# Designing a minibinder against an acyl carrier protein

The target is an acyl carrier protein from Cystobacterineae, and the sequence used may be one domain of it.

Target sequence: MEAQTPVEPQAVSAYLTRLWSQLLQRDVNPSDDFFDVGGSSLAAIRMVMEVQSAYHIEIDVETFFEQSSINRLTDIIVKGVSQSAGAKKQ

Starting binder, a 93-residue minibinder: MTKLEFYLDTIDEVLTEGASPEELIQIFKFLIRMAKKDLGDEDDDDEDEYDEFKRETVKKVKNTDDDEIKKRFKFLASALDGEDRDKFLKLLN

Predicted structure:
């Protein structure tokens, strides 16, 4: 499936849940804190790298330190994509 | 945890991670770019945290007894662009 990376909040949340589960080798909930569920510094960098590549946005590492949940990242991604792309859909 | 501590901890993990060389290069390049952005200040002090990050990184590599870690760091540093590559490789000497 070569569809655009999803930007709807639920689709972004599902993407992040799969990504985190793969990185952490465990099931995760959208409210879990990345570091509380076993995330390491390297895993955090891998996650940020994958997300920035998939959505073409920039994520500040400091933002990740403050609130490291899928719910928070979903909001950041949705807002970031809207601001950078306007109404573009690809 | 401070930004400096975060990036230094990540260096330790990259140097021991069991991933492909191509993936490690991508991760390392991204890590250095983020560290330079987050730790490098436009303030005109003599030294910024990015300079400290570079020195502490090389110090970790020089202080290890593990030859594989030294080889991996040289491999990864060689994949950086010229200025960062040259600084890391020269500091190892």
């Amino acid at each position: 499936m070569e569809a655009q990376t999803p930007v709807e909040p639920q689709a972004v949340s599902a993407y992040l849940t799969r990504l985190w589960s793969q990185l952490l080798q465990r099931d995760v909930n959208p409210s879990d804190d990345f570091f509380d569920v076993g995330g390491s510094s390297l895993a955090a960098i891998r996650m940020v790298m994958e997300v920035q590549s998939a959505y073409h946005i920039e994520i500040d590492v400091e933002t990740f330190f403050e609130q490291s949940s899928i719910n928070r990242l979903t909001d950041i991604i949705v807002k970031g994509v809207s601001q950078s792309a306007g109404a573009k859909k690809q | 945890m401070t930004k400096l501590e975060f990036y230094l901890d990540t260096i330790d993990e990259v140097l021991t991670e069991g991933a492909s060389p191509e993936e490690l290069i991508q991760i390392f390049k991204f890590l250095i770019r983020m560290a330079k952005k987050d730790l490098g200040d436009e303030d005109d002090d003599d030294e910024d945290e990015y300079d400290e990050f570079k020195r502490e990184t090389v110090k970790k590599v020089k202080n290890t007894d593990d030859d594989e870690i030294k080889k991996r760091f040289k491999f990864l540093a060689s994949a950086l662009d010229g200025e960062d590559r040259d600084k890391f490789l020269k500091l190892l000497n």

The site comprises target helix residues F35, S41, L42, A44, I45, R46, V48, M49, Q52, V61, E62 and F65, with loop residues S40, E58, I59 and D60.

Every structure and outcome here is computed, and nothing was measured. Each variant is compared with the parent sequence, meaning the best design so far. All edits are to the binder.

## The binder's outer helices

Problem. What follows from D48S in helix 3 and E68Q in helix 4?

Solution. The pair is predicted to be tolerated, and the parent sequence stays. Neither position holds a steady contact with the target before or after, which may explain why removing these negative charges matters little.

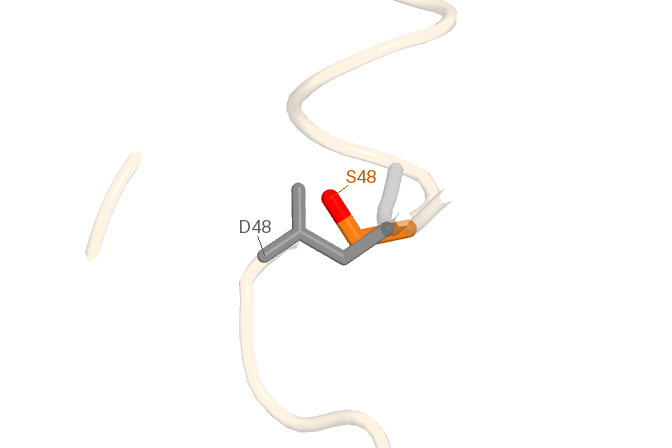
Binder edit D48S, with no target residue near enough to draw; close-ups show old side chains in gray, new ones in orange and target residues in blue. Here and below, any dashes link polar atoms that lie close in one sampled model; the text follows the consensus of the predictions, so the two can differ.

## Helices 1 and 2 at the target surface

Problem. How does a variant with E13D in helix 1 and L31Y in helix 2 fare?

Solution. It is disfavored by the calculation. Binder E13 hydrogen-bonds to target S40 and the backbone of target L42. The shorter D13 bonds to the backbone of target S41 and L42 but loses S40. Binder L31 rests against target I45, which the bulkier Y31 only grazes. Either loss could be responsible.

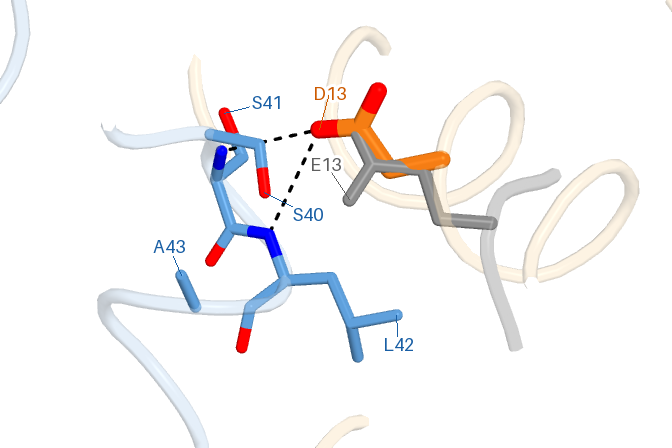
E13D beside target S40, S41, L42 and A43.

Problem. What happens with E23F and D38H, both in helix 2?

Solution. The combination is predicted to be damaging. Binder F23 lies against target R46 but cannot keep the salt bridge that E23 makes. H38 removes a like-charge approach to target D60 and touches target E62, while binder L31 loses target I45. The losses may outweigh any relief from repulsion.

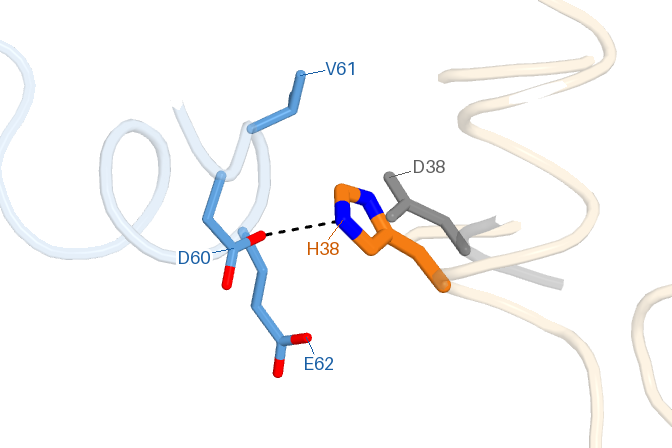
D38H near target D60, V61 and E62.

Problem. What do F6M and D9S do in helix 1?

Solution. The calculation disfavors them. Binder F6 nestles among target S41, A44, I45, V61 and F65, whereas M6 keeps only F65. S9 gives up the faint contact of D9 with target S41. A flexible methionine probably fills this largely nonpolar hollow less well than a broad ring.

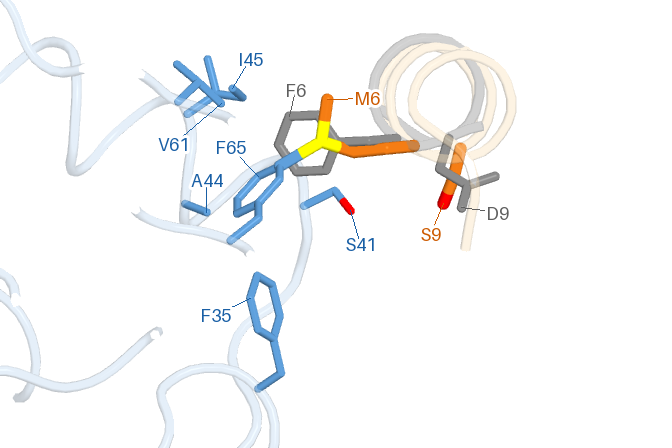
F6M and D9S with target F35, S41, A44, I45, V61 and F65.

Problem. What is the effect of Y7T in helix 1 with E23Q in helix 2?

Solution. This variant is predicted to be severely damaging. In the parent sequence, Y7 covers target V61 and E23 pairs with target R46. Threonine has less reach and glutamine lacks the charge, but the variant cannot be placed reliably on the target, so these explanations remain inferences.

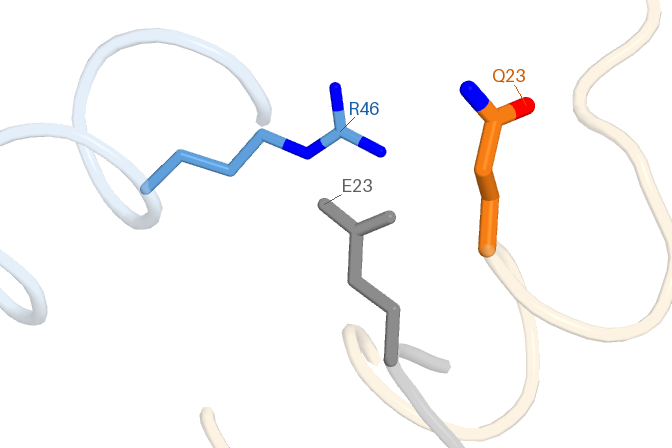
E23Q near target R46, with the variant laid onto the earlier design's pose.

Problem. How does L31I in helix 2 fare alongside D48S in helix 3?

Solution. The pair is predicted to be advantageous, and both edits enter the parent sequence. Binder I31 meets target I45 as leucine does, S48 stays away from the target, and binder T10 and I27 lose touch with target L42. These contacts do not explain the gain. The earlier tolerance of D48S hints at L31I, though neither is tested alone.

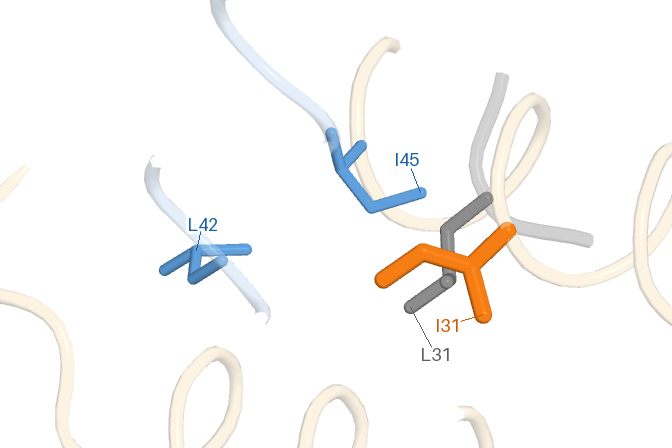
L31I beside target L42 and I45.

## Helix 1 and the loop after it

Problem. What results from F6Y with T10R, a turn apart in helix 1?

Solution. The calculation strongly disfavors the variant, which has no dependable bound structure. Tyrosine adds a hydroxyl to the ring in the target's hollow, and arginine replaces a small residue next to target S41. Either might crowd the interface.

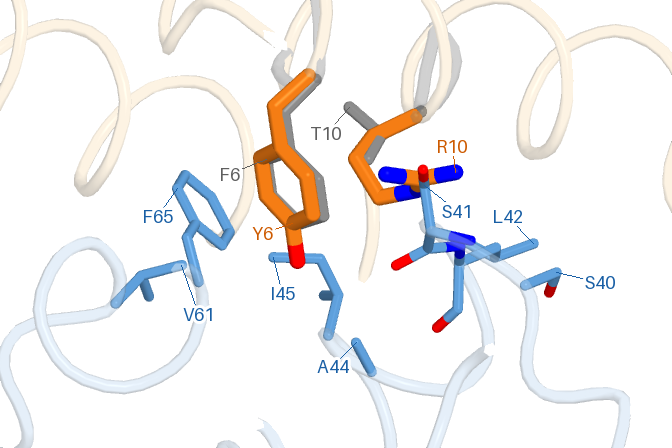
F6Y and T10R with target S40, S41, L42, A44, I45, V61 and F65, the variant laid onto the earlier design's pose.

Problem. And if F6Y is paired with E13R, also in helix 1?

Solution. The edits are predicted to be highly damaging, and the binder's placement is uncertain. Besides altering the ring, they replace the carboxylate that bonds to target S40 and the L42 backbone. Arginine, a hydrogen-bond donor, is probably a poor substitute for that acceptor.

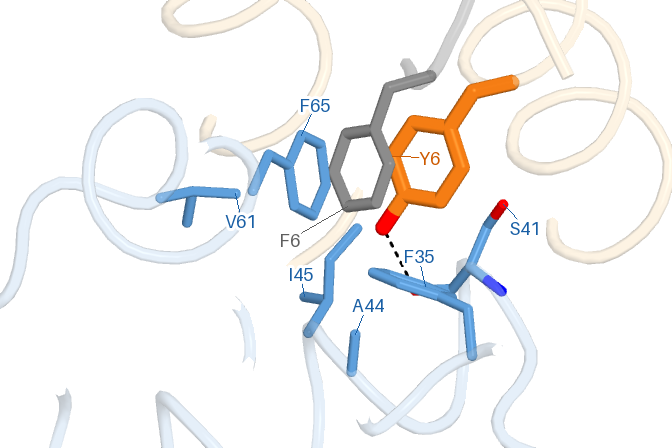
F6Y among target F35, S41, A44, I45, V61 and F65.

Problem. What about F6Y with the loop edit E17A?

Solution. This pair is heavily disfavored by the calculation. Binder Y6 keeps target S41 and F65 but loses A44, I45 and V61. A17 forfeits the salt bridge to target R46 and only brushes target L42. The poor showing of all the F6Y variants suggests that the hollow resists a hydroxyl, although each carries another potentially costly edit.

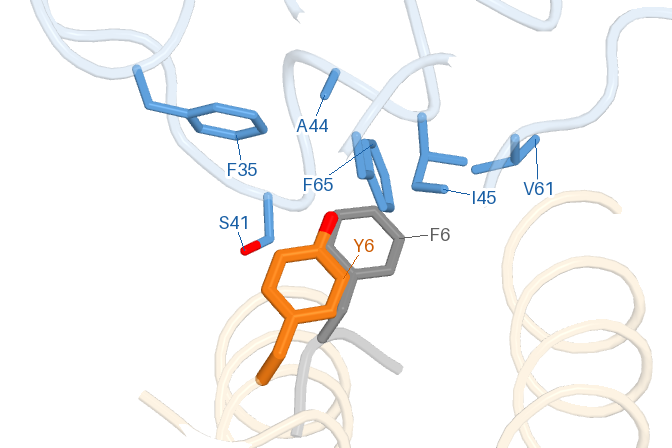
F6Y with target F35, S41, A44, I45, V61 and F65.

## Helix 2 and the target's acidic loop

Problem. What comes of M34K in helix 2 and D67E in helix 4?

Solution. The calculation favors this variant, which becomes the parent sequence. Binder M34 offers a nonpolar contact with target V61. K34 forms a salt bridge with target E58 and hydrogen bonds to target Q52 and the I59 backbone. Lysine's long chain and terminal positive charge suit this polar rim. Position 67 has no steady target contact either way, so M34K is the likelier cause.

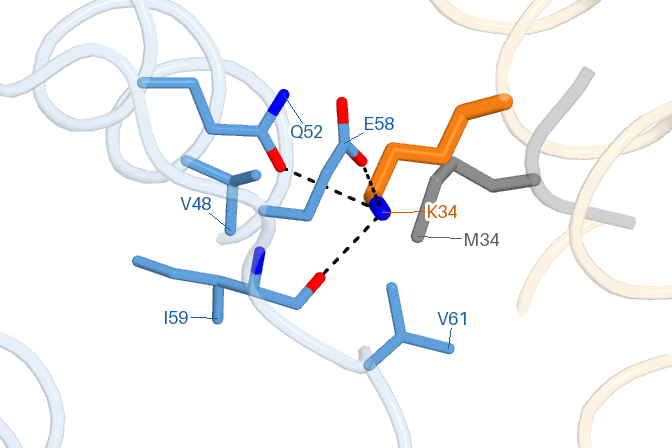
M34K with target V48, Q52, E58, I59 and V61.

## The hollow and its margins

Problem. How do F6L and D9E in helix 1 compare with the parent sequence?

Solution. They are predicted to be very damaging. Binder L6 retains only target F65, and binder Y7 loses target V61. E9 skims target S41 just as D9 does. Leucine is nonpolar, so the result suggests that size and shape also matter in the hollow.

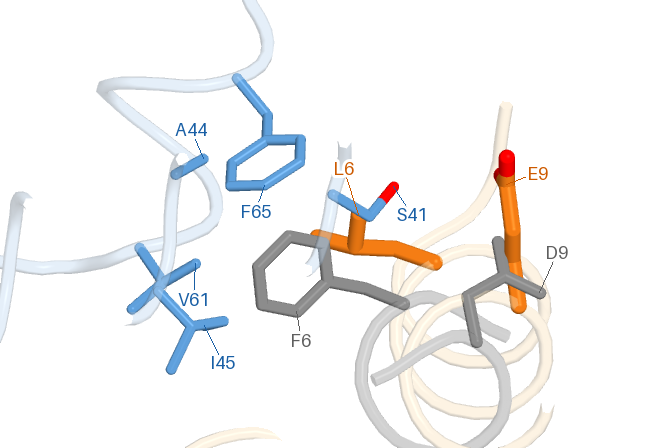
F6L and D9E near target S41, A44, I45, V61 and F65.

Problem. What follows from F6V in helix 1 and I27E in helix 2?

Solution. The calculation sharply disfavors the pair and settles on no reliable complex. Valine is probably too short to replace the ring. Binder I27 lies along target R46, and although glutamate could in principle pair with that arginine, no such bridge can be established here.

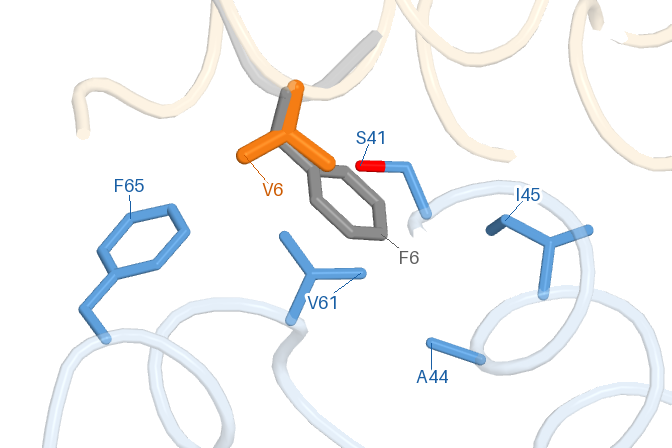
F6V with target S41, A44, I45, V61 and F65, the variant laid onto the earlier design's pose.

Problem. What do V14L in helix 1 and Q26E in helix 2 change?

Solution. Both together are predicted to be tolerated, leaving the parent sequence in place. Binder L14 turns a glancing contact with target L42 into a firmer one, as E26 does with target M49. Binder R33 gains a salt bridge to target E58, while binder M1 loses target F65. Added contact evidently need not improve the prediction.

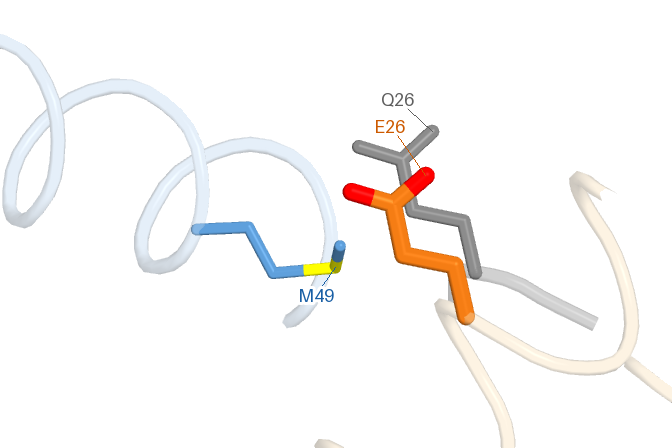
Q26E beside target M49.

Problem. What is the effect of E17D in the loop and P21D in helix 2?

Solution. The calculation is essentially indifferent, and neither edit is carried forward here. Binder D17 preserves the contact with target L42 and the salt bridge to target R46, so the shorter acid seems sufficient. Position 21 has no lasting target contact in either form.

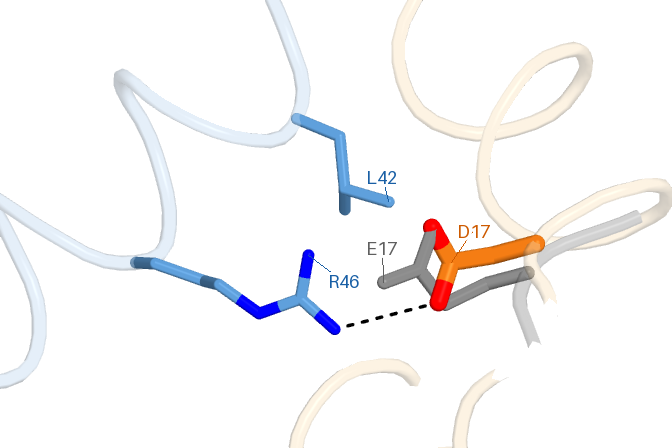
E17D beside target L42 and R46.

Problem. How does E17D fare with K3L in helix 1?

Solution. The variant is favored by the calculation, and both edits join the parent sequence. Binder L3 gives up lysine's salt bridges to target D60 and E62 but stays against E62 and F65. D17 keeps its bridge to target R46. Binder F6 now reaches target F35, E13 bonds to the target S41 backbone, and V14 meets target L42. Since E17D appears neutral in the previous variant, leucine may be seating helix 1 better, though it is not tested alone.

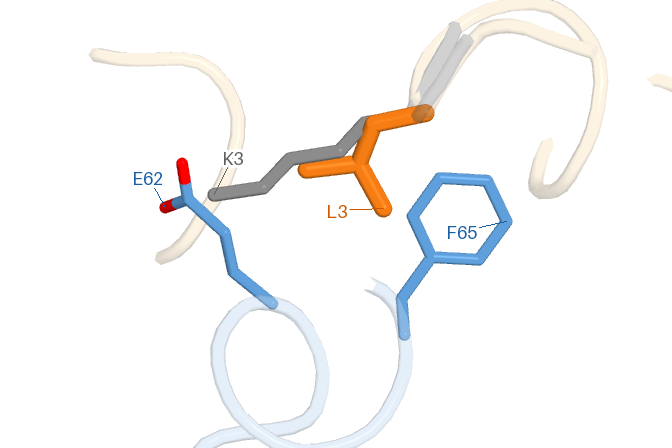
K3L near target E62 and F65, with the old binder laid onto the new pose.

Problem. What happens with F6T in helix 1 and F30S in helix 2?

Solution. The pair is predicted to be severely damaging. Binder T6 retains only target F65. Binder F30 spans target I45, V48, M49 and Q52, whereas S30 keeps only M49. Neighboring residues find new contacts, but these apparently cannot replace the nonpolar surface of the rings.

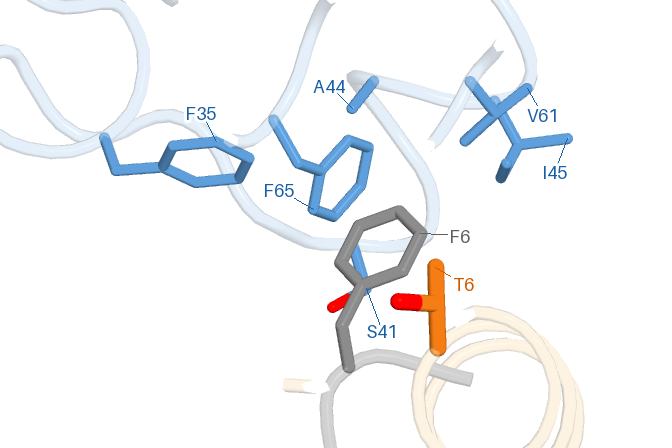
F6T with target F35, S41, A44, I45, V61 and F65.

## The resulting interface

The best design carries K3L, E17D, L31I, M34K, D48S and D67E. The calculation strongly favors it over the start and models its interface with confidence.

Final sequence: MTLLEFYLDTIDEVLTDGASPEELIQIFKFIIRKAKKDLGDEDDDDESEYDEFKRETVKKVKNTDDEEIKKRFKFLASALDGEDRDKFLKLLN

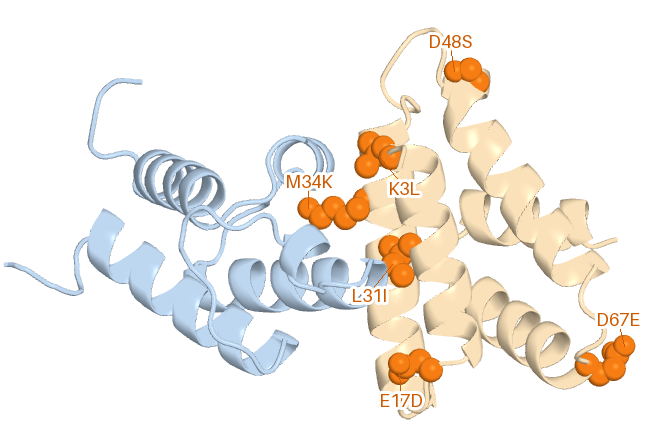
The final complex, with the target pale blue, the binder pale orange and side chains that differ from the start as orange spheres.

## What this target wants

The predictions favor a nonpolar core: binder F6 in the hollow lined by target F35, A44, I45, V61 and F65, binder F30 across target I45, V48 and M49, and binder I31 against target I45. Binder L3 beside target F65 and a small T10 beside target S41 accompany that core.

Around it, they favor well-placed polar groups: binder E13 at target S40 and the adjoining backbone, either acid at binder position 17 for target R46, and binder K34 for target Q52, E58 and the I59 backbone.

They disfavor every variant that replaces F6, whether with methionine, tyrosine, leucine, valine or threonine. Variants that put arginine at binder position 10 or 13, shorten E13, shrink Y7 or F30, introduce Y31 or E27, or remove the charge at 17 or 23 also fare worse. Because all edits come in pairs, these warnings about single positions remain inferences.